Scientist: The target is prephenate dehydrogenase from Pseudomonadota, possibly just one domain of it: MHDSVIDRLNDTLKELYHQAIDADKKLAALRAKGQAKFSAVLREDSDFITHADHFMPYVAELAEELELLSSSSEAEYQALLTRMVHKIQLLATTLGQFMRLD

The starting nanobody, numbered sequentially along its chain, is: EVQLVESGGGLVQPGGSLRLSCTTSTSLSLIFRSGWYRQAPGKQRELVASIRLSGKTDYADSMKGRFTISRDNARNTVFLEMNNLTTEDTAVYYCNARLFDSSGKLYNYWGQGTQVTVSS

Structure prediction before any mutation:
């Protein structure tokens, strides 16, 4: 019923996963030089439950939500999908902005 | 591909304790959720305990207070400490890790299993 949406979300999360690997390497390098000291990479008022100083935990939260989406009722599906899309957009934007920094 | 190698199973008396280990071929920092499942003969595989990337743990209700999941990120190892074992805990215990596979699909990797037998 929702297989094509689930497949597209999985592809998007795959992209975020690879971006998070690269971003977390960059963060680790900056921290080794004393050049990144923030305690979280996303604002606390985001829709994420996760509050972490690197990107992979946020991808992990979305991956668990994708699993829930696959087994959700029709009513739960739409609400969860809407939240996931907003969270994906925020994470993707933040990752992109971070990777463009020199 | 990710490989998971369980160890620490064996024969133990009722009331005894065992510690299971699962060594992963990849960094635990890349594993979204790892855990232990068990399967007794004729039964479906069931969750015992899991640990998320954040460190947050979850336990099946019947295991609370007796079993503890933990990890050593430096050694890529996930542990299950089992106390106060009963014959009902006899099963093959499987390590599980959830992450993206090489084709980019979110996948559950499984170890070969380690036998735990609780018998007098």
């Amino acid at each position: 019923m929702h297989d094509s949406v689930i497949d597209r979300l999985n592809d998007t999360l795959k992209e975020l996963y690879h971006q998070a690997i690269d971003a977390d390497k960059k963060l680790a390098a900056l921290r080794a030089k004393g050049q990144a000291k923030f305690s979280a990479v996303l604002r606390e008022d985001s829709d994420f439950i996760t509050h972490a100083d690197h990107f992979m935990p946020y991808v992990a939260e979305l991956a668990e939500e994708l699993e829930l989406l696959s087994s959700s009722s029709e009513a739960e599906y739409q609400a969860l999908l809407t939240r996931m899309v907003h969270k994906i957009q925020l994470l993707a934007t933040t990752l992109g902005q971070f990777m463009r920094l020199d | 591909e990710v490989q998971l190698v369980e160890s620490g199973g064996g024969l133990v008396q009722p009331g005894g304790s065992l510690r299971l280990s699962c060594t992963t071929s990849t960094s635990l920092s890349l594993i979204f959720r790892s855990g232990w499942y068990r399967q007794a003969p004729g039964k479906q595989r069931e969750l015992v305990a899991s640990i998320r990337l954040s460190g947050k743990t979850d336990y099946a209700d019947s295991m609370k207070g007796r079993f503890t999941i933990s990890r050593d990120n430096a050694r890529n190892t996930v542990f299950l400490e089992m106390n106060n074992l009963t014959t009902e805990d006899t099963a093959v215990y499987y390590c599980n890790a959830r992450l993206f596979d090489s084709s980019g699909k979110l996948y559950n990797y499984w170890g070969q299993g380690t036998q735990v037998t609780v018998s007098s």

Colleague: Every structure and every effect on binding here is a computer prediction, with nothing measured.

Scientist: What does R52L do, in the binder's CDR2?

Colleague: It is predicted to stabilize the complex, and we keep it. Arginine forms a salt bridge with the target's E64, whereas leucine rests against that glutamate. The binder's R33 now lies against E64 as well, and its L30 reaches the target's Y17. Closer packing may outweigh the lost charge pair.

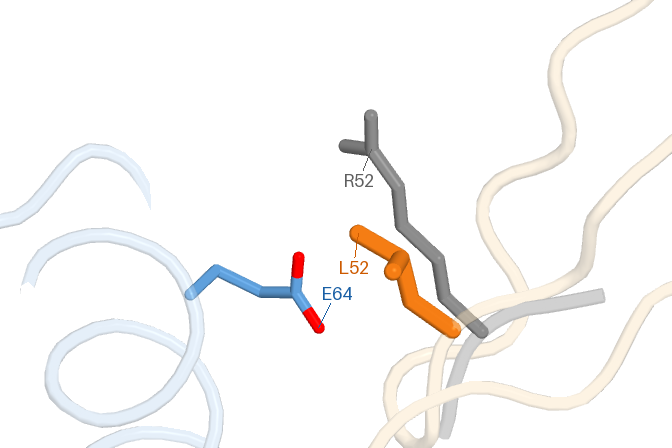
R52L beside the target's E64, with the old side chain in gray, the new one in orange and target residues in blue. Dashes in these pictures mark polar contacts in a single prediction; the text counts only contacts that most of the models share.

Scientist: With that as the best design so far, what about R33G in CDR1?

Colleague: Expect a much weaker binder, so we drop it. R33 makes salt bridges to the target's E64 and E67, neighbors on one helix face. Glycine has no side chain to offer this acidic patch, and the variant has no reliable predicted placement.

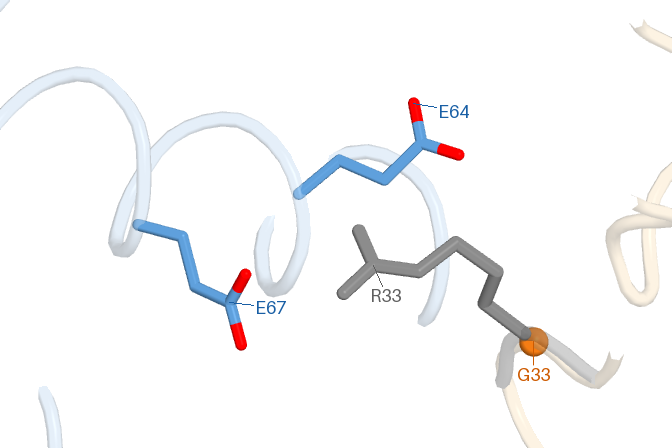
R33G with the target's E64 and E67.

Scientist: And F32Y+R98K+F100R+S103I?

Colleague: Together they are predicted to destabilize the complex severely, leaving its arrangement uncertain. The binder's F32 sits against the target's Y17, M56, A60 and A63, and its F100 against L13, K14 and Y17. Adding a hydroxyl or a charge there could be costly. But R98, paired with the target's E67, and S103, grazing its K14, also change, so the blame can't be assigned.

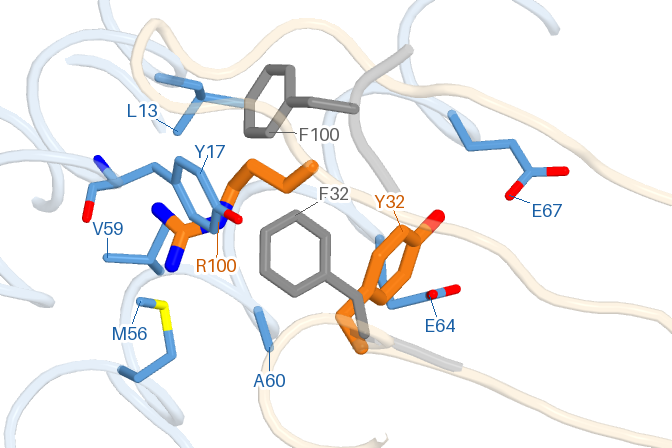
F32Y and F100R laid onto the earlier design's pose, with target residues including L13, Y17, M56 and A60.

Scientist: How does L53F fare in CDR2?

Colleague: The expected result is a far weaker binder. Leucine nestles against the target's M56 and A60, while the phenylalanine variant finds no convincing fit. Both are hydrophobic, so the ring's size or shape is the likely problem.

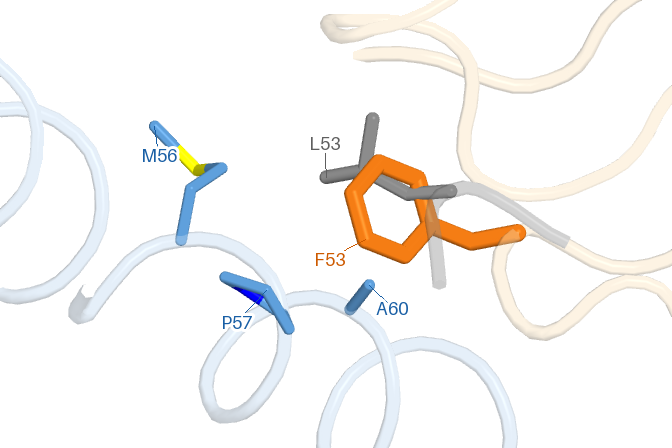
L53F with the target's M56, P57 and A60.

Scientist: The next step is L30F+R98K+F100W+L106P.

Colleague: That set is predicted to destabilize the complex greatly, and its contacts can't be trusted. It enlarges the binder's L30, beside the target's Y17 and I21, and F100, in an already occupied spot. Proline also lacks a backbone NH and could upset the hydrogen bond from L106's backbone to the target's N10. Any of these might contribute, so R52L remains our only change.

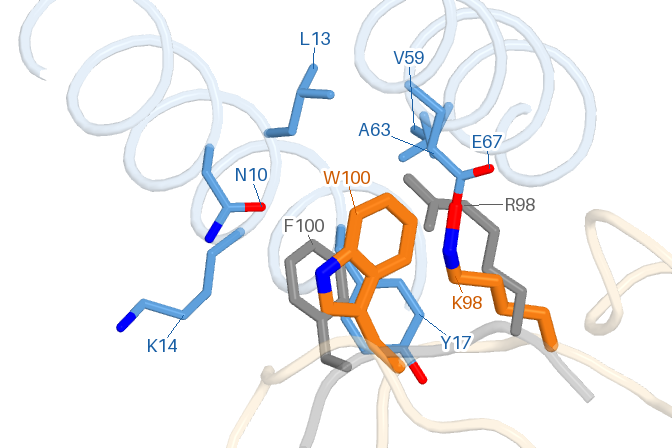
F100W and R98K, with target residues including L13, K14, Y17 and E67.

Scientist: What happens with L99Q in CDR3?

Colleague: It is predicted to stabilize the complex greatly, and becomes the best design so far. Leucine has no lasting contact with the target. Glutamine lies against the target's Y17 and hydrogen bonds to it, and the binder's L53 gains contact with the target's P57. An amide plausibly suits a tyrosine, which has a polar hydroxyl as well as a ring.

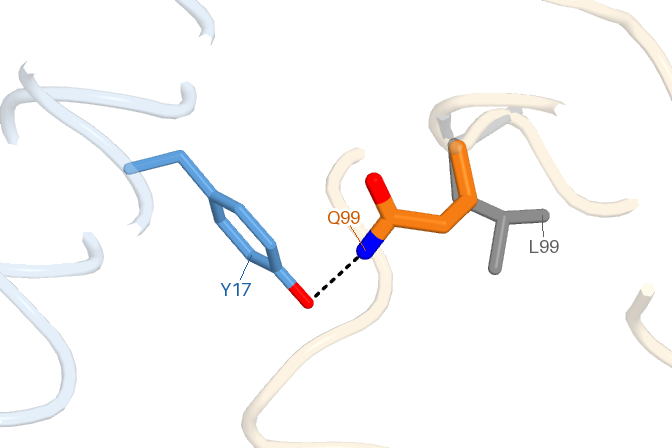
L99Q with the target's Y17.

Scientist: Building on that, S54E in CDR2?

Colleague: This should be a much weaker binder, by the prediction, with no dependable binding geometry. Serine only brushes the target's T50 and P57, so lost contacts explain little. Perhaps a longer, negatively charged side chain is hard to accommodate there.

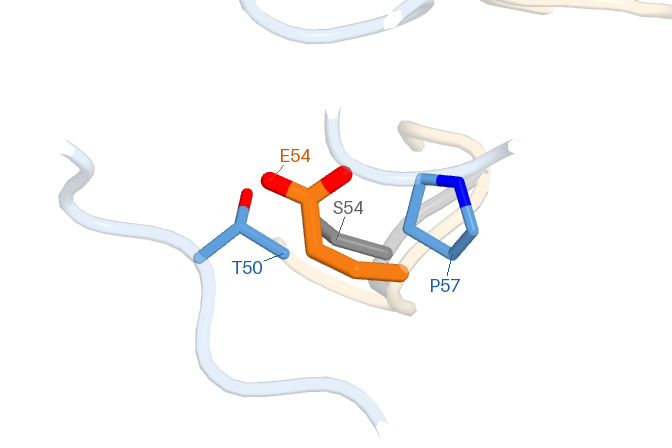
S54E laid onto the earlier design's pose, with the target's T50 and P57.

Scientist: What about R98K alone, in CDR3?

Colleague: Predicted stability is essentially unchanged, so arginine stays. It lies against the target's E67. Lysine makes salt bridges to E64 and E67, touches A63 and hydrogen bonds to its backbone, while the binder's L106 reaches the target's L13. Those extra contacts bring no net benefit. This also suggests that R98K was not the main trouble in the earlier combinations.

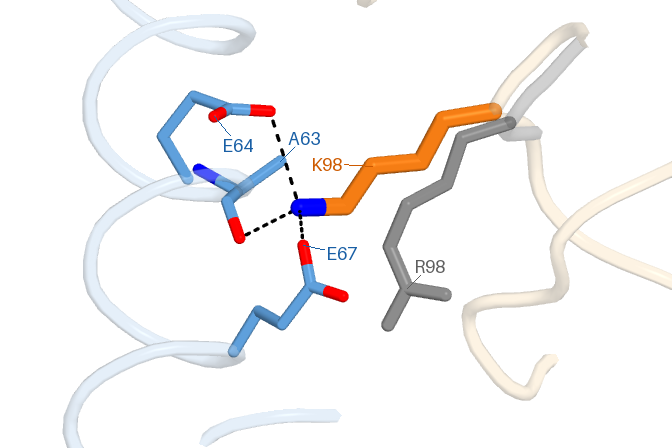
R98K with the target's A63, E64 and E67.

Scientist: Then S54G+K56I+D58K+K105R?

Colleague: We expect a stronger binder and carry all four forward. In CDR2, I56 meets the target's loop residue I49, where lysine had no stable contact. G54 just skims the target's P57, and K58, like the aspartate before it, has no steady partner. In CDR3, R105 keeps lysine's salt bridge to the target's D7, adds D11 and lies against N10. The hydrophobic contact and the wider charge pairing are both plausible contributors, but neither is isolated.

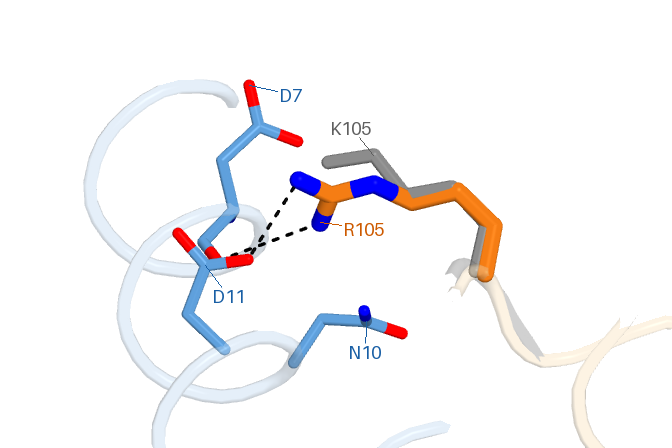
K105R with the target's D7, N10 and D11.

Scientist: How about L106N in CDR3?

Colleague: A large destabilization of the complex is predicted, and the binder's position becomes unclear. L106 hydrogen bonds to the target's N10 through its backbone and covers A63 with its side chain. Asparagine could still make the backbone bond, so the likelier cost is putting a polar group on a nonpolar surface.

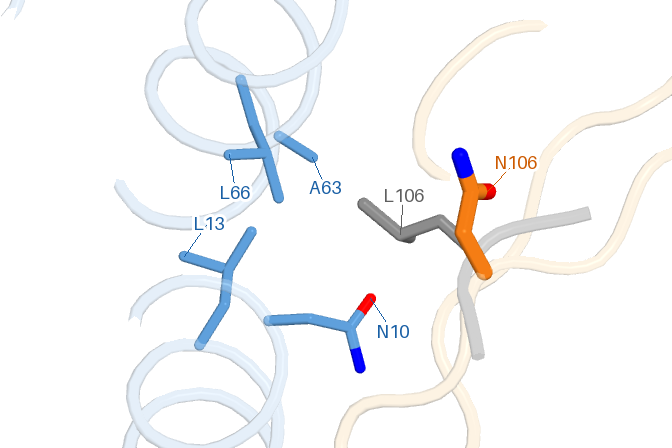
L106N laid onto the earlier design's pose, with the target's N10, L13, A63 and L66.

Scientist: And R98L?

Colleague: That is predicted to stabilize the complex, giving a new best design so far. Arginine's salt bridge with the target's E67 goes, and leucine settles against A63. The binder's N108 now hydrogen bonds to E67 and its K58 pairs with E64, though R33 lies less closely against E64. Position 98 apparently needs no charge, perhaps because other binder residues can satisfy these glutamates.

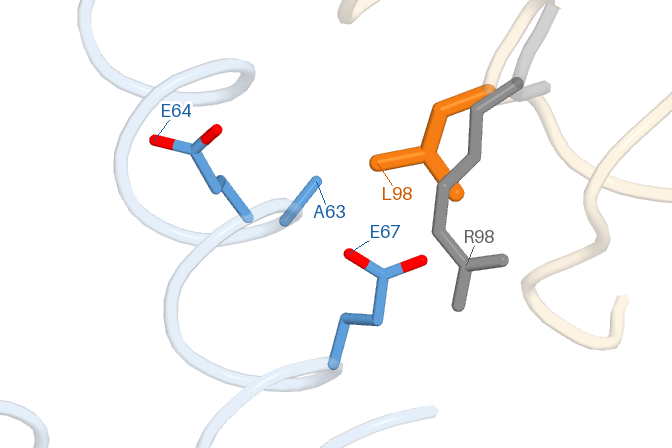
R98L with the target's A63, E64 and E67.

Scientist: What does Q99G do to that design?

Colleague: It is expected to be a far weaker binder, with no credible docked arrangement. Glycine removes the side chain that hydrogen bonds to the target's Y17. Since earlier designs held a pose with leucine here, that bond is probably only part of the story. Glycine may also loosen CDR3 right beside the binder's F100.

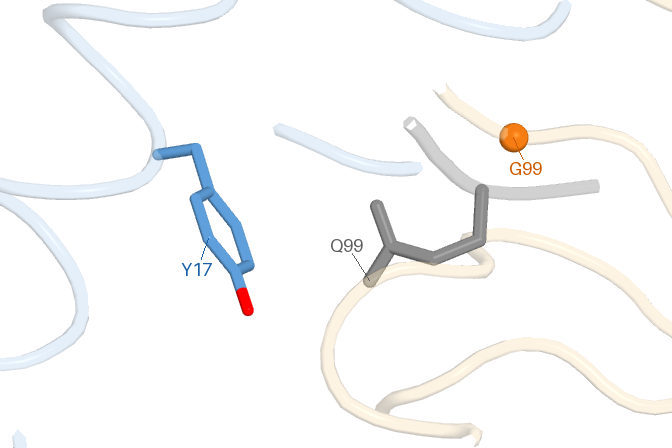
Q99G with the target's Y17.

Scientist: And I56M in the binder's CDR2?

Colleague: Expected binding is about the same, and we retain isoleucine. Both side chains touch the target's I49, which suggests that this spot accepts more than one hydrophobic shape.

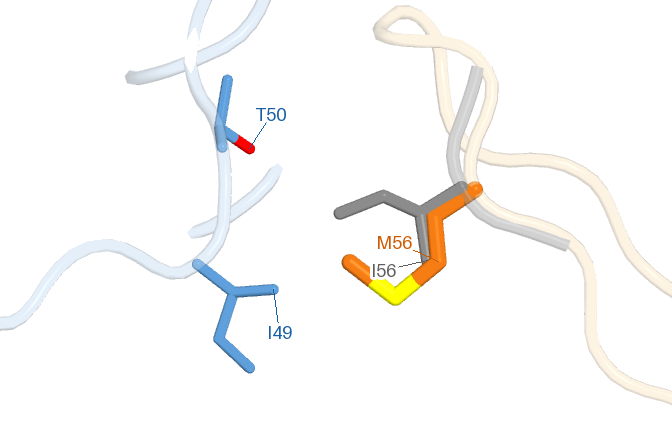
I56M with the target's I49 and T50.

Scientist: What comes of L30D in CDR1?

Colleague: It is predicted to leave the complex about as stable, so L30 stays. Leucine touches the target's I21, while aspartate has no persistent contact. The binder's Q99 also loses its hydrogen bond to Y17, and its I56 gains the target's T50. The I21 contact seems dispensable, and the Y17 bond alone may not explain glutamine's advantage.

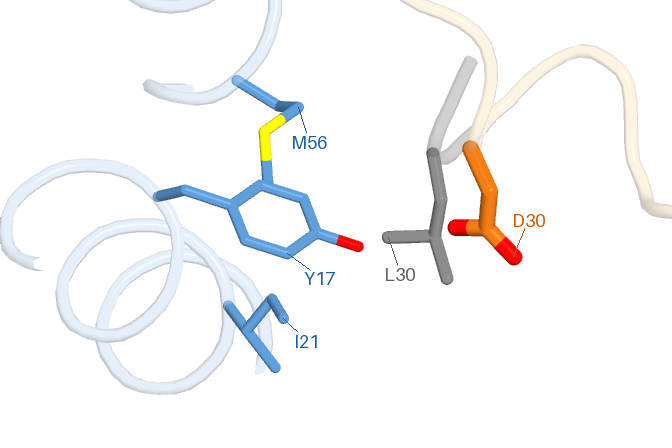
L30D with the target's Y17, I21 and M56.

Scientist: What about R33Q?

Colleague: The prediction is a sharply destabilized complex with no well-defined pose. Glutamine can hydrogen bond, but it cannot reproduce arginine's salt bridges to the target's E64 and E67. Taken with the glycine result, this points to a need for positive charge, reach or both.

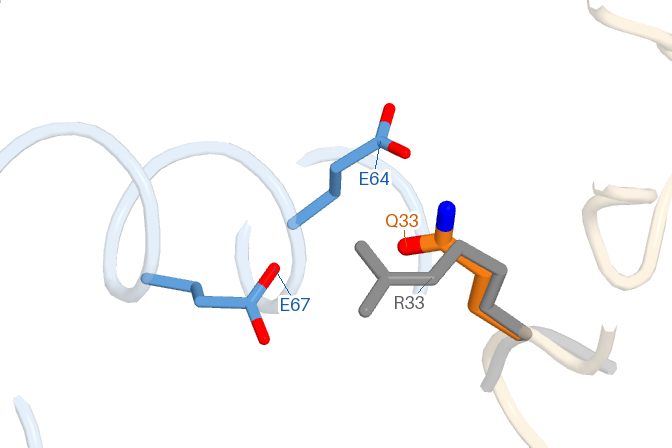
R33Q laid onto the earlier design's pose, with the target's E64 and E67.

Scientist: How does L52R+K58D+Q99L+S102D compare?

Colleague: It is expected to be a weaker binder and is set aside. R52 regains its salt bridge with the target's E64 and touches A60 and E61, but D58 loses lysine's pairing with E64, and L99 loses the bond to Y17. Position 102 stays clear of the target either way. Elsewhere, the binder's I56 leaves I49, while its R33 and L98 move against E64 and E67, respectively. Undoing substitutions that helped at 52 and 99 fits the decline, though their shares can't be separated.

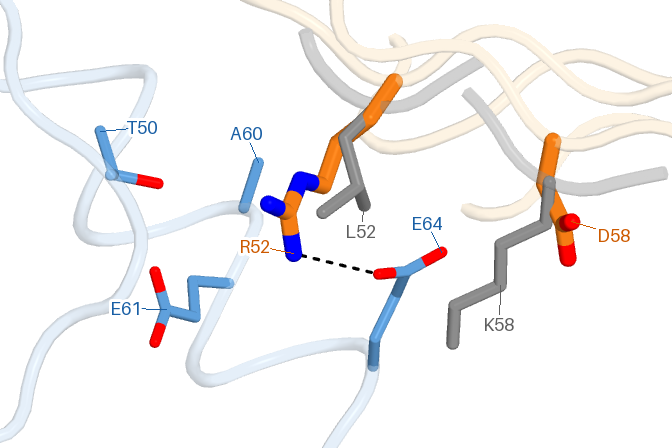
L52R and K58D with the target's T50, A60, E61 and E64.

Scientist: And F100L in CDR3?

Colleague: Predicted to destabilize the complex heavily, it yields no trustworthy pose. Phenylalanine spans the target's L13, K14 and Y17 along one helix. Leucine is also hydrophobic, but probably cannot cover that surface as a broad, flat ring does.

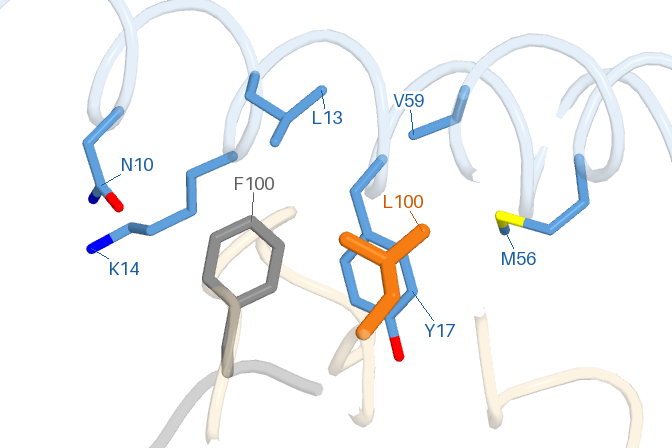
F100L laid onto the earlier design's pose, with target residues including L13, K14 and Y17.

Scientist: What does Q99W give?

Colleague: A weaker binder is expected, so glutamine stays. Tryptophan lies against the target's Y17 without the hydrogen bond. The binder's I56 and L106 gain the target's T50 and L13, respectively, but that doesn't compensate. Glutamine's moderate size and polar tip seem to fit better than added bulk.

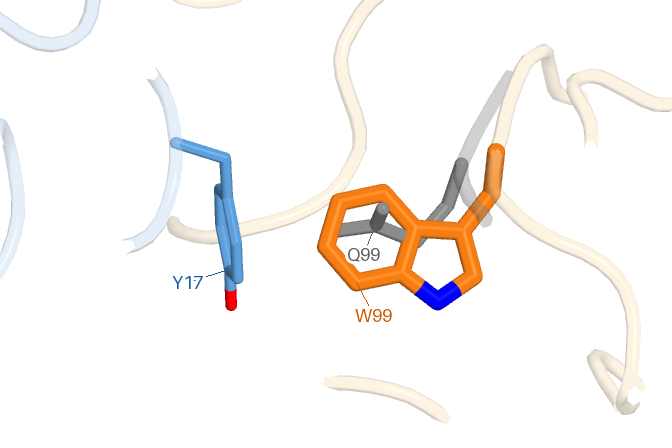
Q99W with the target's Y17.

Scientist: And F32L+L53P+G54L+L106Y?

Colleague: The combination is predicted to destabilize the complex drastically, and its placement is unresolved. It removes the binder's F32 ring from the target's Y17, V59, A60 and A63, puts proline where L53 meets M56 and P57, and adds bulk at G54 beside P57. It also replaces L106, against A63 and L66, with a larger ring. Several snug fits are probably disturbed, but no single cause stands out.

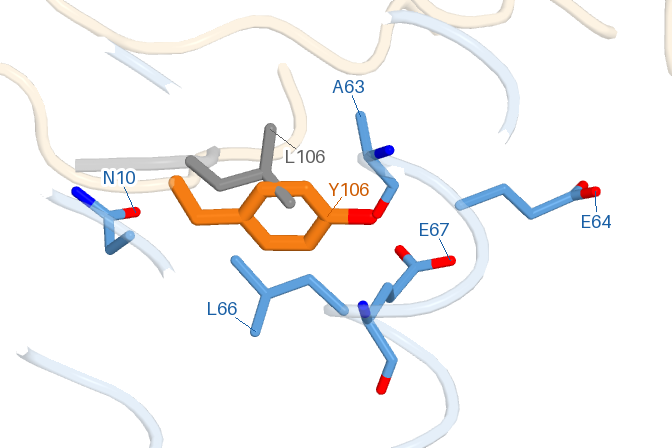
L106Y laid onto the earlier design's pose, with target residues including N10, A63 and L66.

Scientist: Which design is best overall?

Colleague: The one carrying R52L+S54G+K56I+D58K+R98L+L99Q+K105R. It is expected to be a much stronger binder than the start, and its interface is predicted with confidence. Its sequence is: EVQLVESGGGLVQPGGSLRLSCTTSTSLSLIFRSGWYRQAPGKQRELVASILLGGITKYADSMKGRFTISRDNARNTVFLEMNNLTTEDTAVYYCNALQFDSSGRLYNYWGQGTQVTVSS

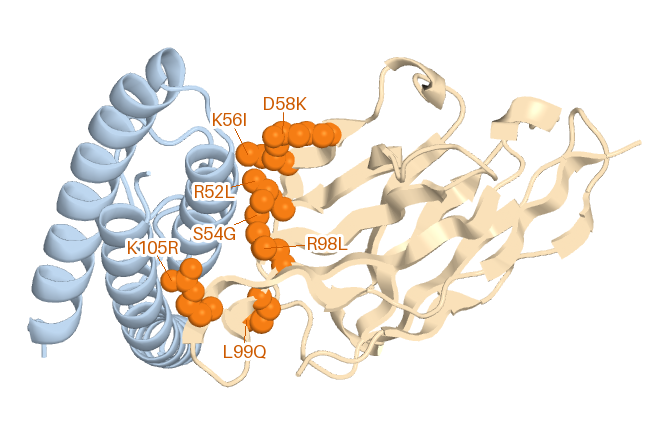
The whole final complex, with the target in pale blue, the binder in pale orange and side chains that differ from the start as orange spheres.

Scientist: So what does this target want from a binder?

Colleague: The predictions favor well-fitted hydrophobic side chains on its helices. That means phenylalanine at binder position 100 against the target's L13, K14 and Y17, leucine at 53 against M56 and P57, and leucine at 106 against A63 and L66, with its backbone bonded to N10. The binder's F32 also sits in this core, though it is only ever changed alongside other residues.

Around the core, they favor arginine at 33 for the target's E64 and E67, and glutamine at 99 for Y17. Leucine does better than arginine at 52 and 98, even beside those acids. The binder's R105 near the target's D7, K58 near E64 and a hydrophobic residue at 56 against I49 belong to the favored design, with their individual benefits unproven. Position 30 appears tolerant.

They disfavor removing the charge at 33, a ring at 53, glutamate at 54, glycine or tryptophan at 99, trading the ring at 100 for leucine, and polar asparagine at 106.